# Minibinder interactions with a DUF2946 family protein

The target is a DUF2946 family protein from Pseudomonadota.

Target sequence: MDESVRLAIAKWPNVPSCCGWLRLSRRGEWRVPEGPILHAGLRAFIGRNYMAEPDGRWYFQNGPQQVFVSLDYTPTILHLASPDRLKTHTGRSVETLSEAWLDEEGSLLIGSEHGIALLDDRDLAAFC

Starting minibinder sequence: MSEEERRRIEARAEGIARFAVRHFRSKYGPDSDASFEFDVPYLRGDRVTTFRFLITPNGFVQLLESEGERRLRLR

Computed backbone of the complex, before any changes:
Amino acid sequence: MDESVRLAIAKWPNVPSCCGWLRLSRRGEWRVPEGPILHAGLRAFIGRNYMAEPDGRWYFQNGPQQVFVSLDYTPTILHLASPDRLKTHTGRSVETLSEAWLDEEGSLLIGSEHGIALLDDRDLAAFC
Amino acid sequence: MSEEERRRIEARAEGIARFAVRHFRSKYGPDSDASFEFDVPYLRGDRVTTFRFLITPNGFVQLLESEGERRLRLR
């Protein structure tokens, strides 16, 4: 979480949360009703300030406001960073690979230090 | 499950095991002296089939066995 965001929370602790606006696709795209968020700086900001509530919901902390994320599947999506390296949709490296399994649709799910995550379907070909 | 479906899923499970080999080699190098086992469960409704692979120190991946399909009841 960015330090400026922590300071904003402390200064304005009672800002109402937001739901139903921000979505995370199965391909790791941040999406709003108008379409995918394409601005690299904004995507990076969202990724640095993306975390879970103890109740299992995931949110983007937009300054003092929690923006709850609608998840198409898992809260973390993985991409191949290289033939032998994975990264999260938030740009974090994957250092452990504790488990993997396949679901009925042929999707690959991976357990890591980032929790349970779906691999972007565009990267499945590298695993064949 | 059908034989064709099994072959398709087995191939994908092998690909996952091969990725694990590449990941470990790039991170830890080829100096590991130990073989290890890597399981890939395939979930279909309330059923699971598990593919078990042996991964050798030199990086070869070999299917040891696959469990027969069994019912998954978690309640």
């Amino acid at each position: 979480m960015d330090e400026s965001v922590r300071l904003a929370i402390a200064k304005w602790p009672n800002v109402p949360s937001c739901c139903g606006w921000l979505r995370l696709s199965r391909r790791g795209e941040w999406r709003v009703p108008e379409g995918p968020i394409l601005h690299a700086g904004l995507r990076a900001f969202i990724g640095r300030n993306y975390m879970a509530e103890p109740d299992g919901r995931w949110y983007f902390q937009n300054g003092p406001q929690q923006v709850f994320v609608s998840l198409d599947y898992t809260p973390t999506i993985l991409h191949l960073a290289s033939p032998d390296r994975l990264k999260t949709h938030t740009g974090r490296s994957v250092e452990t690979l504790s488990e993997a399994w396949l679901d009925e649709e042929g999707s690959l799910l991976i357990g890591s230090e980032h929790g349970i995550a779906l691999l972007d379907d565009r990267d499945l070909a590298a695993f064949c | 499950m059908s034989e064709e479906e099994r072959r398709r899923i087995e191939a994908r499970a092998e690909g996952i095991a091969r990725f694990a080999v590449r990941h470990f080699r790039s991170k830890y190098g080829p100096d590991s002296d130990a073989s290890f086992e890597f399981d890939v469960p395939y979930l279909r409704g309330d059923r699971v089939t598990t593919f078990r692979f042996l991964i050798t120190p030199n990086g070869f991946v070999q299917l040891l066995e696959s469990e027969g399909e069994r019912r998954l009841r978690l309640r």

All structures and binding outcomes described here are computed predictions, with no experimental measurement behind them.

## The first helix and the loop beyond the first strand

The first variant carries F19M, in the binder's first helix. The starting design, which serves as the initial template, cannot be placed reliably on the target, so F19 has no assignable partners. With F19M, predicted binding weakens. The variant is no easier to place, leaving no contacts to explain the loss of affinity predicted when a flexible chain replaces the aromatic ring. F19 is retained.

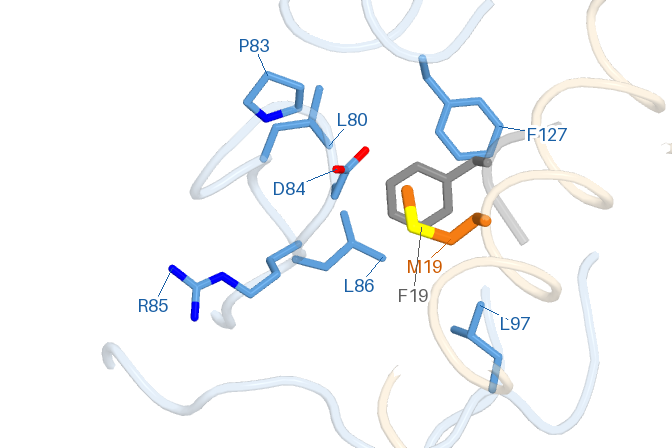
F19M is shown near target L80, D84, L86, L97 and F127, with the old side chain in gray, the new one in orange and target residues in blue. In every panel, a dashed line is a polar contact in that particular model; the discussion ignores those that don't recur across predictions.

G45V puts a branched side chain on a glycine in the loop after the binder's first strand, again without known partners. The edit leaves the modelled stability of the complex essentially unchanged. The binding mode remains unresolved, and the template keeps G45.

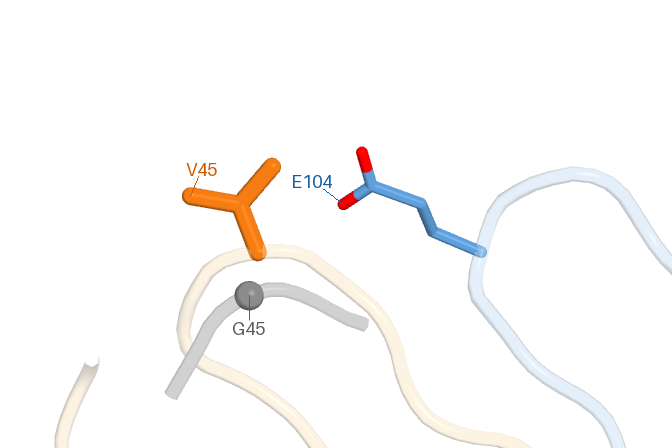
G45V is shown with target E104.

R12F exchanges a charged residue of the first helix, whose contacts are likewise undefined, for an aromatic one. The variant is predicted to bind about as tightly as the template. Added hydrophobic surface here does not establish a dependable pose, and the edit is set aside.

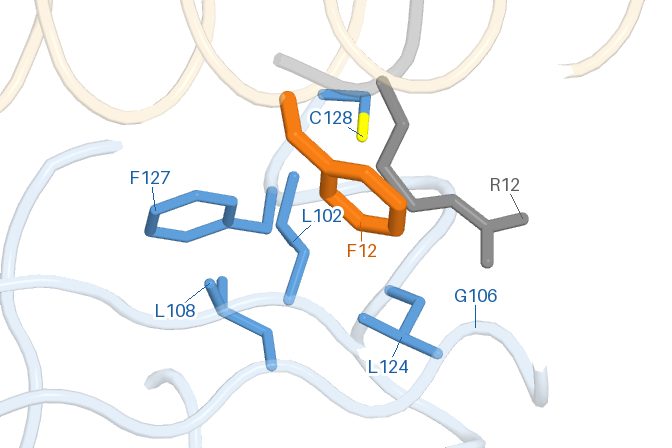
R12F is shown with target L102, G106, L108, L124, F127 and C128.

K27V replaces a long, positively charged side chain farther along the same helix, still with no identifiable target neighbours. Predicted affinity goes up sharply. The binder now takes a well-defined position in which V27 rests against target R85. A lysine beside that arginine could be repelled, whereas valine can lie against the nonpolar portion of its side chain, although this explanation is tentative without an earlier pose for comparison. The K27V variant becomes the template.

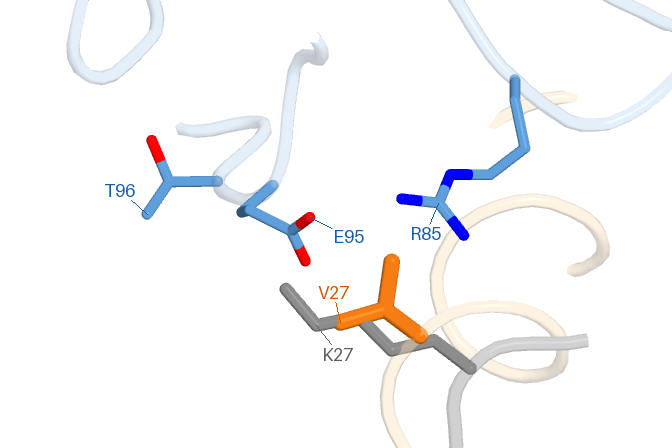
K27V is shown with target R85, E95 and T96.

## The strand edge and the helical face

Y42N alters the binder's first strand, where the tyrosine lies against target L102, D103 and E104. With this edit, predicted binding weakens greatly. The model no longer settles on a reliable arrangement of the two proteins. Asparagine is too short and polar to reproduce the broad face of the ring, and it is less suited to a β-strand, so both packing and strand geometry may suffer. Y42 stays.

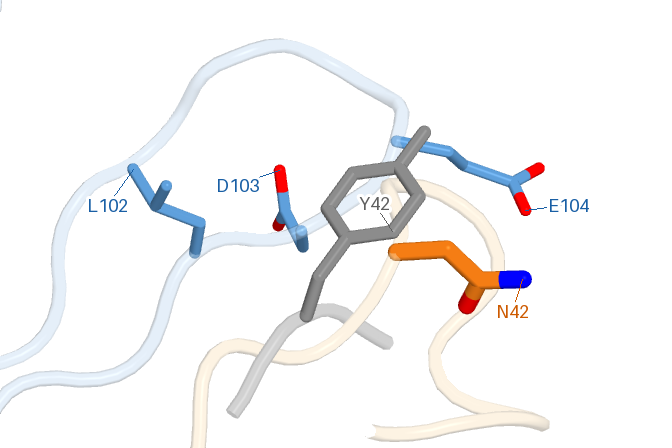
Y42N is shown with target L102, D103 and E104, the variant being laid onto the template's pose.

V27S substitutes a small polar residue for the valine that touches target R85. The edit is predicted to destabilize the complex substantially. S27 finds no persistent partner, binder R22 loses its packing and salt bridge with target D84, and binder H23 leaves target V94 while gaining a hydrogen bond to the D84 backbone. Since both lysine and serine fare much worse than valine, nonpolar character at position 27 may help seat this end of the helix. The template keeps V27.

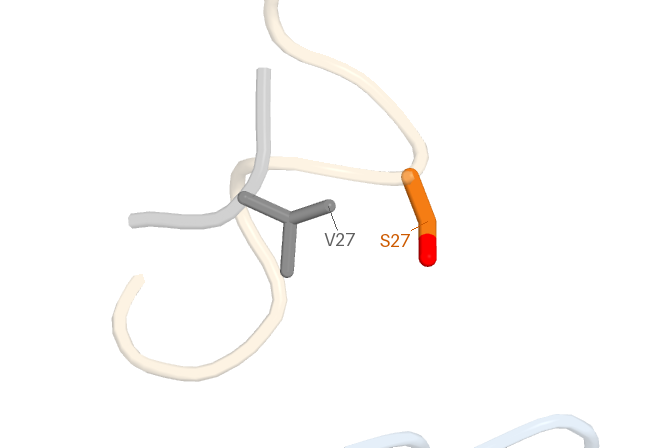
V27S is shown with the old binder laid onto the new pose, and no target residue is close enough to be drawn.

R12L removes an arginine that contacts target L102 and G106 and donates a hydrogen bond to the G106 backbone. The variant is expected to bind about as tightly as the template. L12 meets target L102 and F127, while binder V27 picks up a contact with target E95. Either the new nonpolar contact compensates for the hydrogen bond or neither contributes much. R12 is retained.

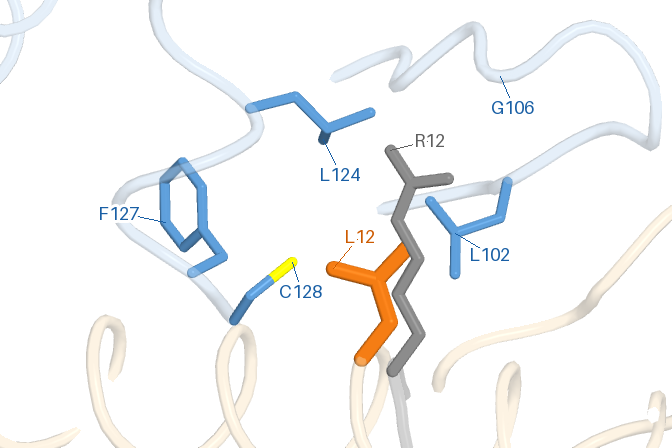
R12L is shown with target L102, G106, L124, F127 and C128.

H23P changes a helical histidine that sits against target V94, E95 and L97 and hydrogen-bonds to the E95 backbone. Predicted affinity goes down steeply. No trustworthy pose remains. Proline lacks both the imidazole ring and the backbone NH needed for regular helical hydrogen bonding, so the cost could come from lost contacts, a distorted helix or both. The edit is discarded.

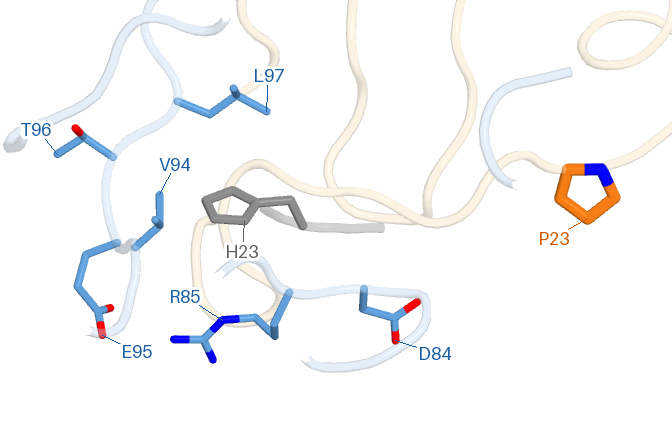
H23P is shown with target D84, R85, V94, E95, T96 and L97, the variant being laid onto the template's pose.

P41R acts on the first strand, where the proline touches target W101 and shares a backbone hydrogen bond with target L102. With P41R, predicted binding improves. R41 keeps both interactions and adds a backbone hydrogen bond with target A100 and a salt bridge to target E99. Removing proline frees an amide NH, which plausibly extends the pairing between the two strands, and the new charge may also help.

The surrounding contacts shift as well. Binder F38 reaches target S98 and E99, and binder R22 hydrogen-bonds to the backbone of target A126. Binder V40 loses target L102 and binder V27 loses target R85, suggesting that the value of V27 does not rest on that contact alone. This variant, carrying K27V and P41R, becomes the template.

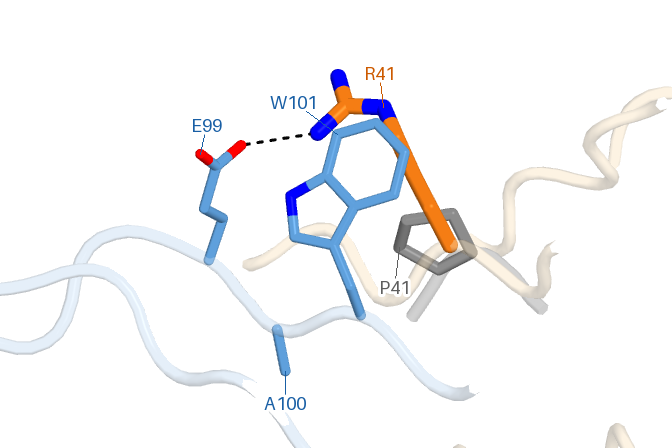
P41R is shown with target E99, A100 and W101.

## Helical side chains and neighbouring loop and strand positions

F24A trims a phenylalanine of the first helix that leans on target L97. The edit leaves the predicted stability of the complex about the same. A24 makes no lasting contact with the target, and the hydrogen bond from binder H23 moves from the backbone of target E95 to that of V94. The ring may be dispensable because binder F19, H23 and F38 also cover L97 in the template. With no advantage to the change, F24 stays.

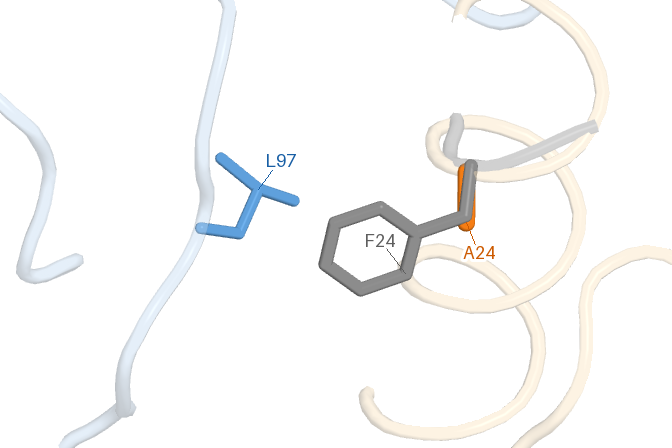
F24A is shown with target L97.

F19L replaces a ring that lies among target L80, D84, L86, L97 and F127. The variant is predicted to bind less tightly than the template. Of those partners, L19 keeps only F127. Binder R22 also loses its hydrogen bond to the target A126 backbone, although binder V40 regains target L102. Together with the methionine result, this suggests that hydrophobicity alone is insufficient and that the breadth of the ring is needed to span this largely nonpolar patch. F19 is retained.

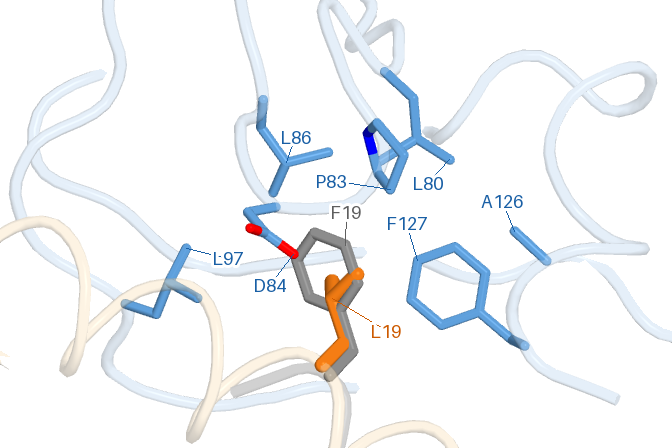
F19L is shown with target L80, P83, D84, L86, L97, A126 and F127.

A34E introduces a negative charge at a binder loop position that has no consistent contact with the target. Predicted affinity stays about the same. E34 also remains clear of the target, so its charge presumably has little to interact with across the interface. The edit is not carried forward.

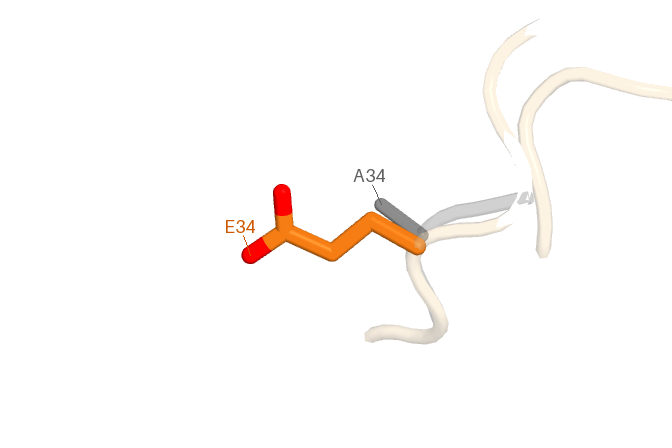
A34E is shown, with no target residue near enough to be drawn.

R12K keeps the positive charge of a residue whose only target contact in the present template is L102. With R12K, predicted binding holds steady. The lysine merely grazes target L102 and F127, which suggests that neither the guanidinium group nor close packing is important here. The template is unchanged.

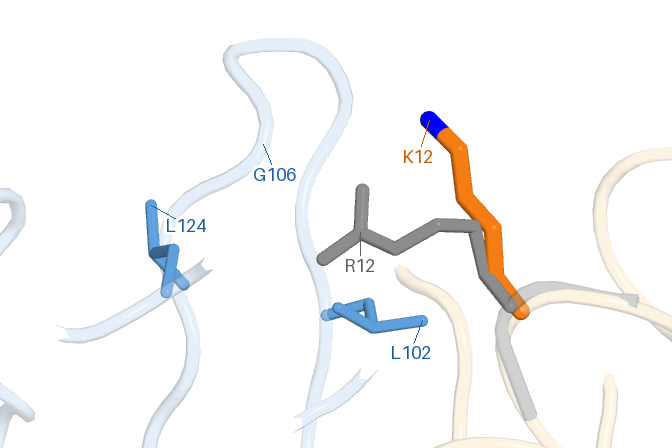
R12K is shown with target L102, G106 and L124.

R41Y exchanges the strand arginine, which forms a salt bridge with target E99, touches W101 and pairs with the backbone of A100 and L102. The modelled complex is about as stable as before. Y41 gives up the salt bridge but lies against E99 and W101 and preserves the backbone hydrogen bonds. Arginine and tyrosine both offer the NH that proline lacks, so strand pairing is a likelier source of the earlier gain than charge, though the ring's packing could be compensating. R41 stays.

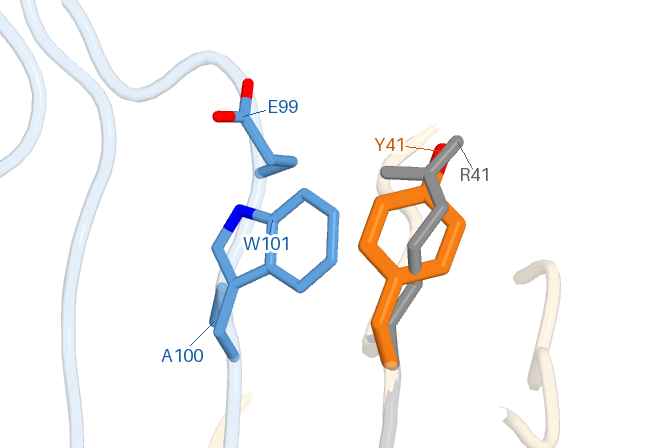
R41Y is shown with target E99, A100 and W101.

R22M removes the charge from a helical residue that contacts and forms a salt bridge with target D84 and hydrogen-bonds to the backbone of P83 and A126. The variant is predicted to bind roughly as tightly as the template. M22 only brushes P83 and D84, so the contacts alone do not account for this tolerance. The arginine's polar interactions may do little more than repay the cost of displacing water. The template keeps R22.

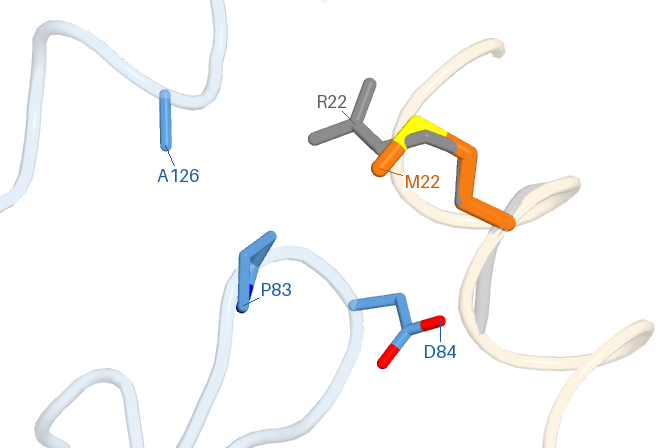
R22M is shown with target P83, D84 and A126.

R12Q places a neutral amide where the arginine meets target L102. Predicted affinity stays essentially level. Q12 makes only glancing contact with target L102 and F127. The similar results for leucine, lysine and glutamine point to a peripheral position with little chemical preference, and R12 again remains.

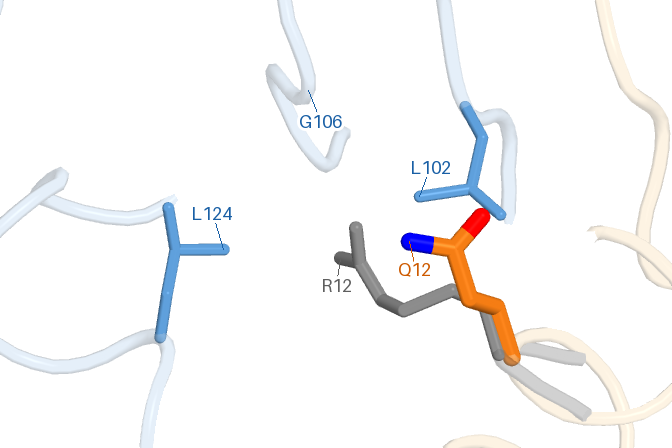
R12Q is shown with target L102, G106 and L124.

G45K adds a long, charged side chain to the loop glycine, whose backbone hydrogen-bonds to target E104. With G45K, predicted binding holds about steady. K45 retains that bond but forms no salt bridge with the nearby glutamate. The interaction appears to need only the main chain, in keeping with the earlier neutral result for valine. The edit is not adopted.

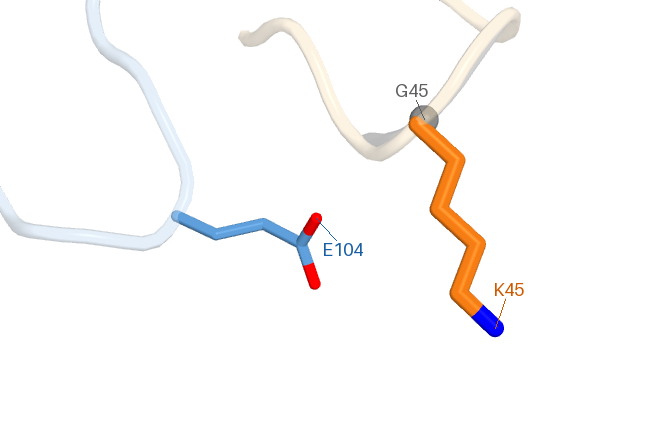
G45K is shown with target E104.

F19P puts proline into the first helix in place of the ring that spans target L80, D84, L86, L97 and F127. The edit is predicted to destabilize the complex severely. P19 touches only target F127 and C128, and binder I16 loses its packing against F127. Binder R22 gives up its packing on target D84 and its hydrogen bond to the P83 backbone, gaining one to the F127 backbone. Like methionine and leucine, proline probably cannot fill the space of the ring, and it may additionally distort the helix. F19 stays.

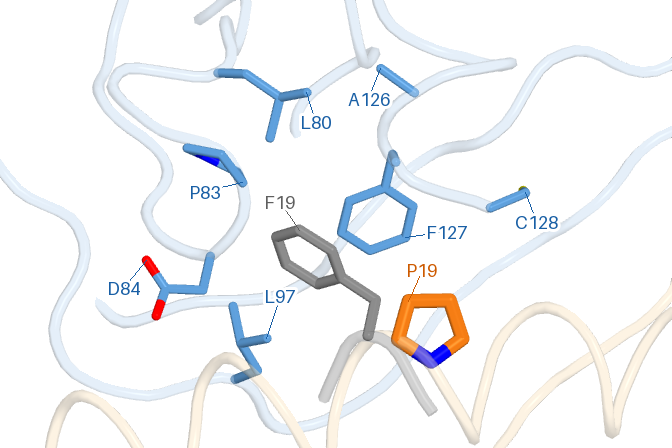
F19P is shown with target L80, P83, D84, L97, A126, F127 and C128.

## The complete interface

The best design overall carries K27V and P41R. It adopts a well-defined pose and is predicted to bind far better than the starting minibinder.

Final sequence: MSEEERRRIEARAEGIARFAVRHFRSVYGPDSDASFEFDVRYLRGDRVTTFRFLITPNGFVQLLESEGERRLRLR

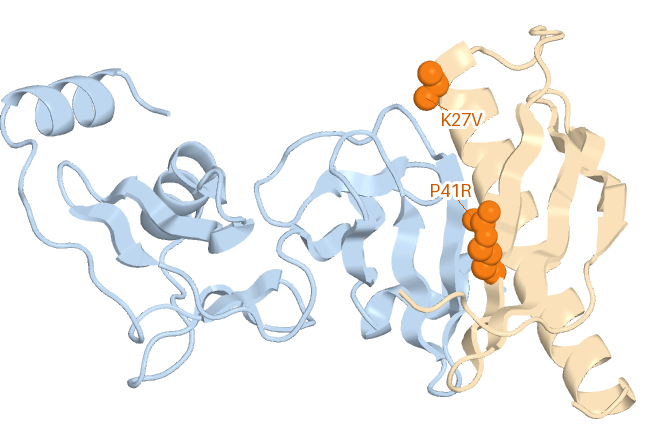
The whole final complex is shown with the target in pale blue, the binder in pale orange and the side chains that differ from the start as orange spheres.

The predictions favor a binder that presents a helix and a strand together. On the helix, position 19 calls for a broad aromatic side chain, with phenylalanine reaching target L80, L86, L97 and F127. Histidine at 23 fits beside target E95 and L97, although only proline was compared with it. Valine is preferred to lysine or serine at 27, even though it has no steady target contact in the final model. Binder I16 adds nonpolar contact with target L102, L108 and F127, but its contribution is untested.

On the strand, binder residues 39, 41 and 43 pair through their backbones with target A100, L102 and E104. Position 41 appears to need a free backbone NH and accepts either arginine or tyrosine, while position 42 favors the large tyrosine ring against target L102, D103 and E104. Binder positions 12, 22, 24, 34 and 45 tolerate the substitutions examined without a predicted gain. The models argue against proline at 19, 23 or 41, aliphatic replacements for F19, polar residues at 27 and a small polar residue at 42.